# Substitutions in a minibinder against NADPH-dependent 7-cyano-7-deazaguanine reductase

The target is NADPH-dependent 7-cyano-7-deazaguanine reductase from Epsilonproteobacteria: MPPKNPSKTQNKPTNKSPIKNAKSTKQSNRYGEKQIQNFTVQKDLELWQNTAPNDYIIKITLPEFCCLCPRSGYPDFATLRLEYIPDKWLVELKAIKLYINSFMSRHISHEASINEIYSTLKSKLKPKWIKLTAEFNPRGNVHTTIEVRSDLVVPKKPKF

The starting design is a 63-residue minibinder: MYIIEFPSARRARRAARALRRHFARKGSDKYAGSRGRYIVIIEGDLSRRQLRRMVRRRLRRLQ

Modelled complex:
Amino acid sequence: MPPKNPSKTQNKPTNKSPIKNAKSTKQSNRYGEKQIQNFTVQKDLELWQNTAPNDYIIKITLPEFCCLCPRSGYPDFATLRLEYIPDKWLVELKAIKLYINSFMSRHISHEASINEIYSTLKSKLKPKWIKLTAEFNPRGNVHTTIEVRSDLVVPKKPKF
Amino acid sequence: MYIIEFPSARRARRAARALRRHFARKGSDKYAGSRGRYIVIIEGDLSRRQLRRMVRRRLRRLQ
């Protein structure tokens, strides 16, 4: 349920996107004037019910993650590794593939994209445990890995 | 299918080339093409030639 004012008039009014084949329209939110993307998490991220009696870890590798650099628009590529211990819900594999593909038109930083994906999956799956790791493939010799997990503990400074 | 508009044709071409190279290296079921300021990406269980043809057809309609 959208809580407060989920609708914004921030979507750009220059919608010259041609309405061609209904099934082919997808829209991105940023960079450039018009973008067409129709994946929505509420509608399109299909879940199945987990009926298994044991706890187990599901590991999904999504090797084709791509988003666009917020400054240059150049593609950033990563391999995502999702691991979770399901409670009630399982994510359908084609749906999660389409979900991460929807980032191909998103102008978003490495950190923001991975955290958005993590938060969305945690909220929808409500798993007993979840970890998302992204290994970005930059050009050159610098490789960045971002890991977010439901059991990550940030140590407090000791008190004296 | 994804349609992305860029501020310039040059930026769109650069991005589309990077996407095509990445998809080819991964053996992906996607193809990206550009025309003018637009990129179109189509995915499907089709040959690379079939995907390219679909992308080119869609790009012609974006003008």

The site has a largely nonpolar centre, formed by target strand residues C66, L68, G73, Y74, P75 and F77 and helical M104. Target E64, K97 and N101 provide polar partners. The binder lays its first helix over P75 and F77 and sets its strands against N101 and M104. All structures and binding effects here are computed, not measured, and may be mistaken.

## 1. Y2W

Y2W, in the binder's first strand, leaves predicted affinity about the same and is not kept. Tyrosine lies against target N101, S102 and M104. Tryptophan gives up S102 but hydrogen-bonds to the N101 backbone, while a shift in pose separates binder A18 from target Y74. The gains and losses may cancel.

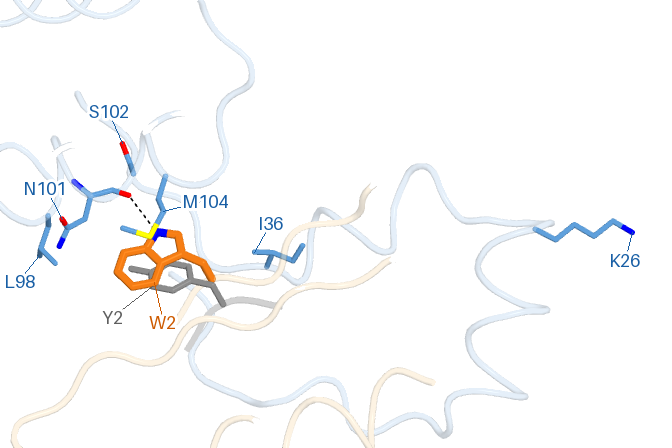
Y2W near target N101, S102 and M104, with the old side chain gray, the new one orange and target residues blue. Only one of the repeated predictions is pictured each time, with dashes for its possible hydrogen bonds; a bond that most other predictions lack is treated as absent in the text.

## 2. K26Q

K26Q, in the first helix, is predicted to be tolerated without benefit, so lysine stays. It rests against target E64, but the variant cannot be placed reliably, leaving glutamine's contacts unknown.

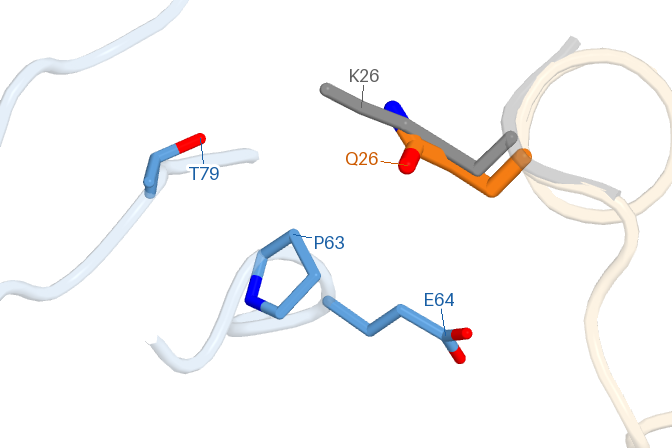
K26Q with target P63, E64 and T79.

## 3. A15G

The first-helix substitution A15G is expected to reduce affinity and is dropped. Alanine touches target P75, whereas the glycine variant has no dependable binding mode. Losing the methyl group could cost both packing and helix stability.

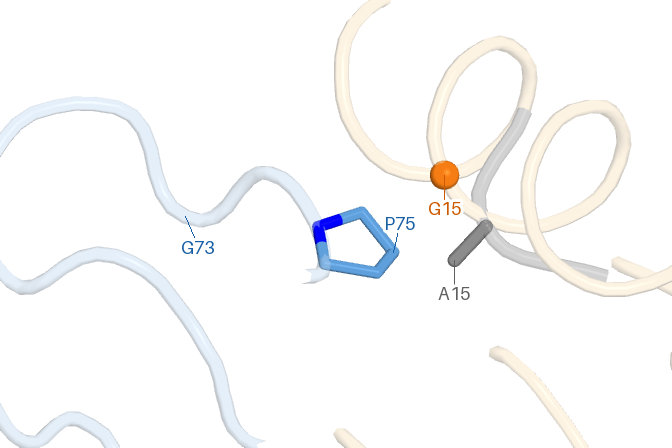
A15G beside target G73 and P75.

## 4. I3Y, I41L and L62S

Together, I3Y, I41L and L62S are inferior to the starting design by the score. Binder I3, in the first strand, contacts target I36, and I41, in the third, contacts target M104. L62, in the second helix, has no consistent partner. The variant's placement is uncertain, and no single substitution can be blamed.

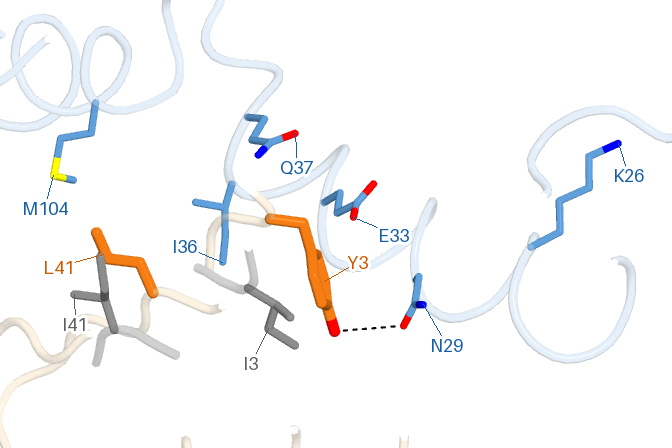
I3Y and I41L with target residues including I36 and M104.

## 5. M1D

With M1D at the binder's N-terminus, predicted affinity is essentially unchanged, and methionine is retained. It has no lasting contact to lose, which may explain the result, although the variant's pose is unresolved.

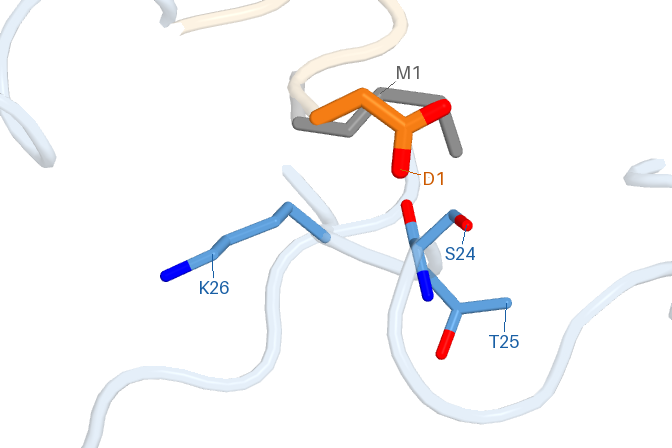
M1D overlaid on the earlier pose, near target S24, T25 and K26.

## 6. K26D

K26D scores about level with the starting design and is not adopted. An acid in place of the lysine beside target E64 might seem unfavorable, but no clear penalty appears. Without a trustworthy pose, the contacts cannot say why.

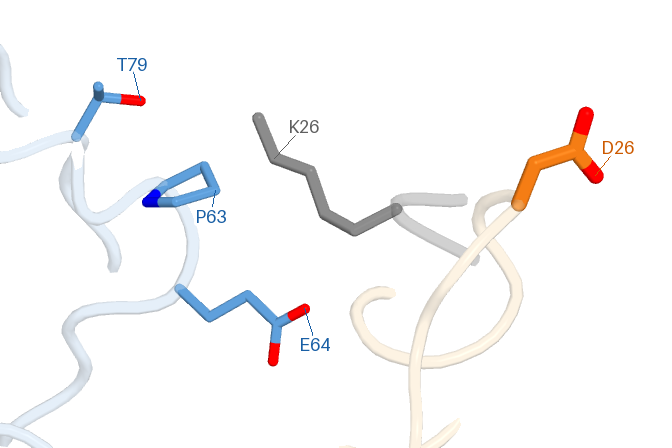
K26D overlaid on the earlier pose, with target P63, E64 and T79.

## 7. S28D

S28D, in the loop after the first helix, is predicted to be damaging, so serine stays. Its hydrogen bond partner is target E64, which aspartate would probably repel. That remains an inference, since the variant does not settle into a clear pose.

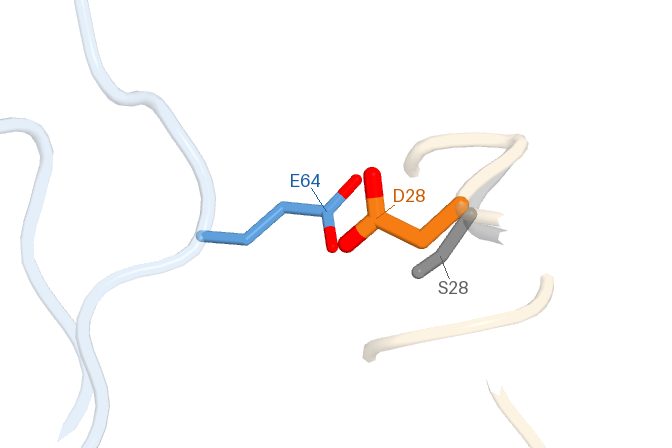
S28D overlaid on the earlier pose, beside target E64.

## 8. F6Y

Predicted affinity is higher with F6Y, which becomes the best design so far. Phenylalanine, in the loop after the first strand, sits against target G73. Tyrosine preserves that contact, reaches target Y31 and hydrogen-bonds to the G73 backbone. The added hydroxyl seems well suited to the accessible main chain of a glycine.

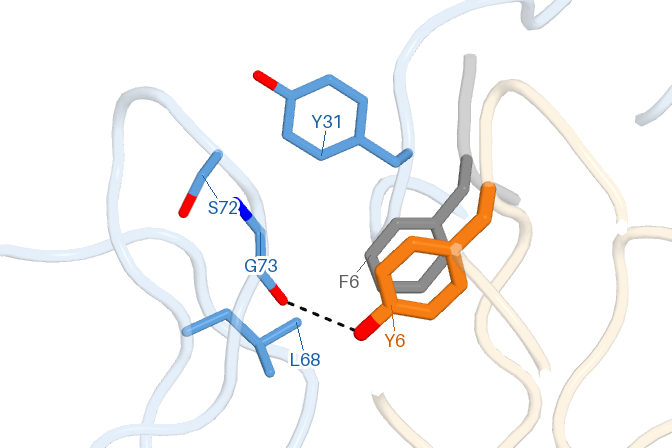
F6Y with target Y31, L68, S72 and G73.

## 9. H22F

Adding H22F in the first helix is expected to enhance affinity, and it is carried forward. Histidine contacts target F77, while phenylalanine lies against both F77 and E64. A less polar ring probably suits that aromatic neighbor and the glutamate's aliphatic stem. Elsewhere, binder K30 gains a hydrogen bond to target N101, and binder K26 loses contact with E64.

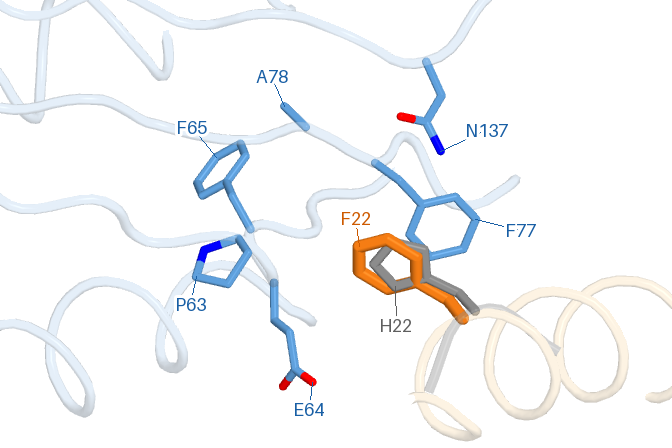
H22F among target residues including E64 and F77.

## 10. L19F

L19F, a helical turn away, is predicted to be advantageous and is also kept. Leucine covers target P75 and F77. Phenylalanine extends to target C66 as well, and binder F22 and F23 now meet that cysteine too. Fuller packing here apparently outweighs the contacts that binder Y2, A15 and K30 lose with target S105, P75 and N101, respectively.

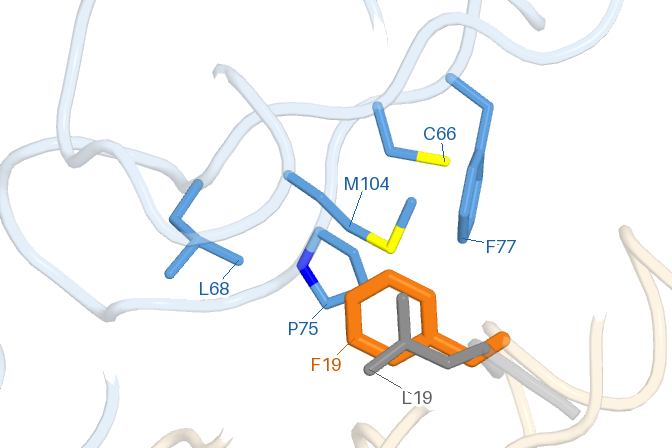
L19F with target C66, L68, P75, F77 and M104.

## 11. F19V

The F19V variant is expected to be a weaker binder, so F19 stays. Valine holds on to target P75 and F77 but misses C66, as do binder F22 and F23 in the shifted pose. Binder Y2, A15 and F23 pick up other contacts, evidently too little to compensate. With both leucine and valine behind phenylalanine, this position seems to reward the ring's reach.

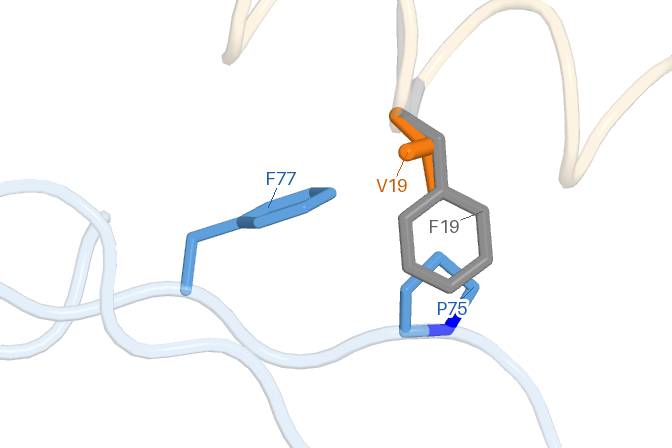
F19V with target P75 and F77, the old binder superposed on the new pose.

## 12. M1G

M1G makes no appreciable difference to predicted affinity and is left out. Methionine only grazes target Q35 in the best design so far, and glycine has no persistent partner. The pose moves, but as with M1D, this terminal side chain appears unimportant.

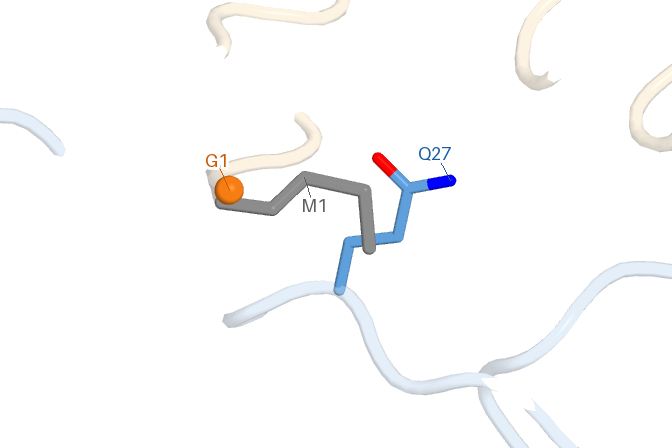
M1G near target Q27, the old binder superposed on the new pose.

## 13. K26Q

Made on the design carrying Y6, F19 and F22, K26Q is superior by the score and is retained. Here lysine has no stable contact, whereas glutamine leans on target E64 and hydrogen-bonds to the backbone of target P63. The pose adjusts, and binder F23 leaves target C66. The same substitution was neutral in variant 2, so the amide may help only once the aromatic residues have seated the helix.

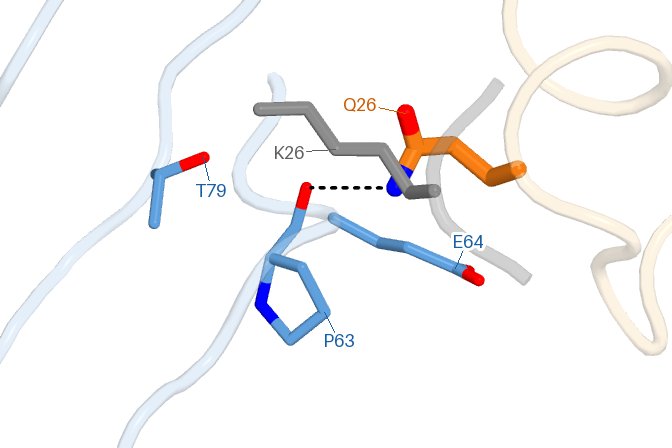
K26Q beside target P63, E64 and T79.

## 14. Y6Q, F22N and R37I

When Y6Q, F22N and R37I are combined, predicted affinity is lower, and none is kept. Binder Q6 still hydrogen-bonds to the target G73 backbone but lacks the ring's packing. Binder N22 retains target F77 while losing E64 and C66. Loop position 37 has no regular partner before or after.

In the altered pose, binder A18 touches target P75, R21 hydrogen-bonds to target Y74, and E43 forms a salt bridge with target K97. Lost aromatic packing plausibly outweighs these gains, though the individual effects cannot be separated.

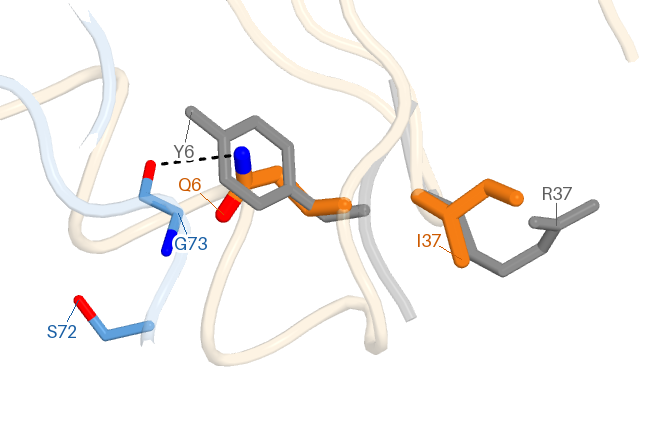
Y6Q and R37I with target S72 and G73, the old binder superposed on the new pose.

## 15. F22L, Y38Q and I41Y

The variant with F22L, Y38Q and I41Y is expected to be a far weaker binder and is discarded. Beforehand, binder F22 contacts target E64, C66 and F77, while third-strand Y38 and I41 contact target I19 and M104, respectively. Afterwards, no convincing pose emerges. Reshaping these packing residues together may spoil the fit, but which matters most is unknown.

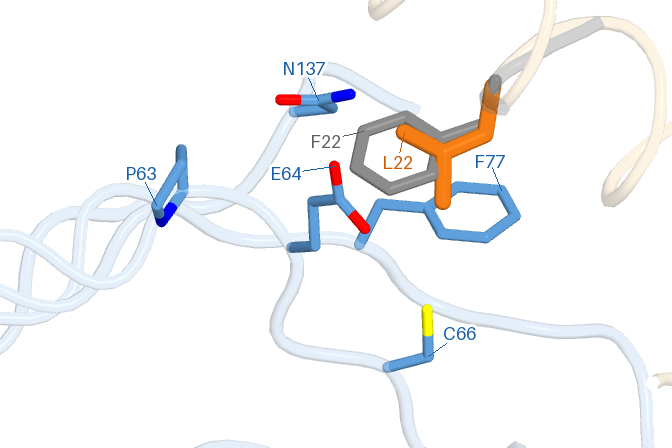
F22L overlaid on the earlier pose, with target residues including E64, C66 and F77.

## 16. Y2W, E5P and R58E

Y2W, E5P and R58E together give higher predicted affinity, and all are kept. Tryptophan again trades target S102 for a hydrogen bond to the N101 backbone, still lying against N101 and M104. In the first strand, E5 only brushes the target's N-terminal region, and proline has no steady partner. In the second helix, R58E gives up a salt bridge with target E33 for a glancing contact with target Y31.

The binder also repositions, bringing A18 onto target P75 and E43 into a salt bridge with target K97. Y2W alone was neutral on the starting design, and none of these substitutions is isolated on this background, so the credit belongs to the combination.

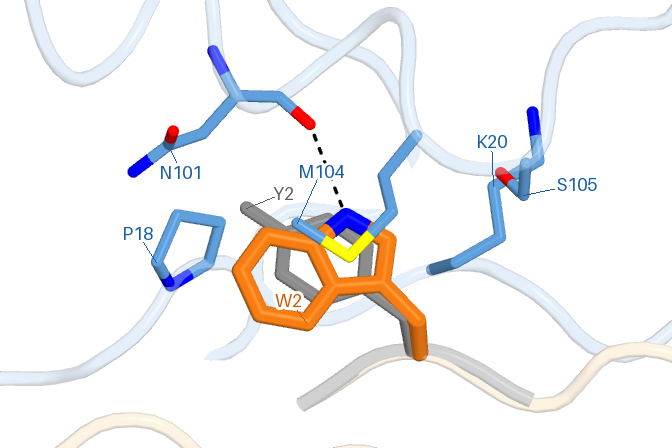
Y2W with target N101, M104 and S105, the old binder superposed on the new pose.

## The final design and what the target wants

The best design overall carries Y2W, E5P, F6Y, L19F, H22F, K26Q and R58E: MWIIPYPSARRARRAARAFRRFFARQGSDKYAGSRGRYIVIIEGDLSRRQLRRMVRRELRRLQ

Its predicted affinity is far higher than that of the starting design, and its interface is modelled with confidence.

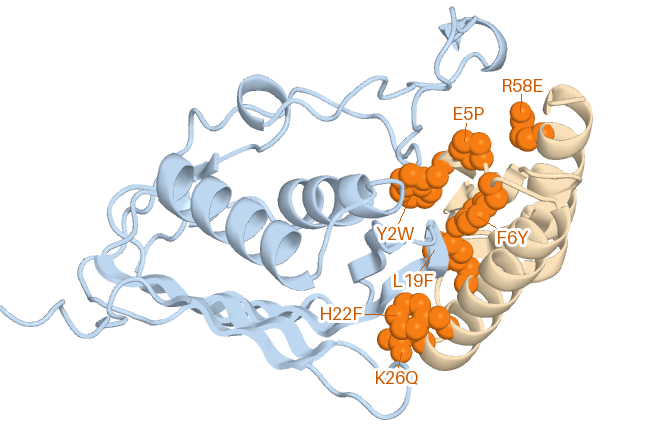
The final complex, with the target pale blue, the binder pale orange and side chains that differ from the start as orange spheres.

The predictions favor an aromatic face on the binder's first helix, with F19 and F22 covering target C66 and F77. In the final model, F19 also reaches target L68, P75 and M104. Binder A18 and I4 extend the nonpolar surface, while W2, F23 and I41 gather around target M104. Tyrosine and tryptophan score alike at position 2 where compared directly.

Around that core, the predictions favor neutral side chains that hydrogen-bond to target backbone while also packing: tyrosine at 6 for G73 and, with the aromatic residues in place, glutamine at 26 for P63. Binder S28 and K30 engage target E64, and binder D29 and E43 pair with target K97, although of these only S28 was varied.

The predictions disfavor a smaller aliphatic residue at 19, glycine at 15 and aspartate at 28. Replacing Y6, F22 or I41 also looks risky, though that evidence comes only from combined substitutions. Position 1 appears to matter little.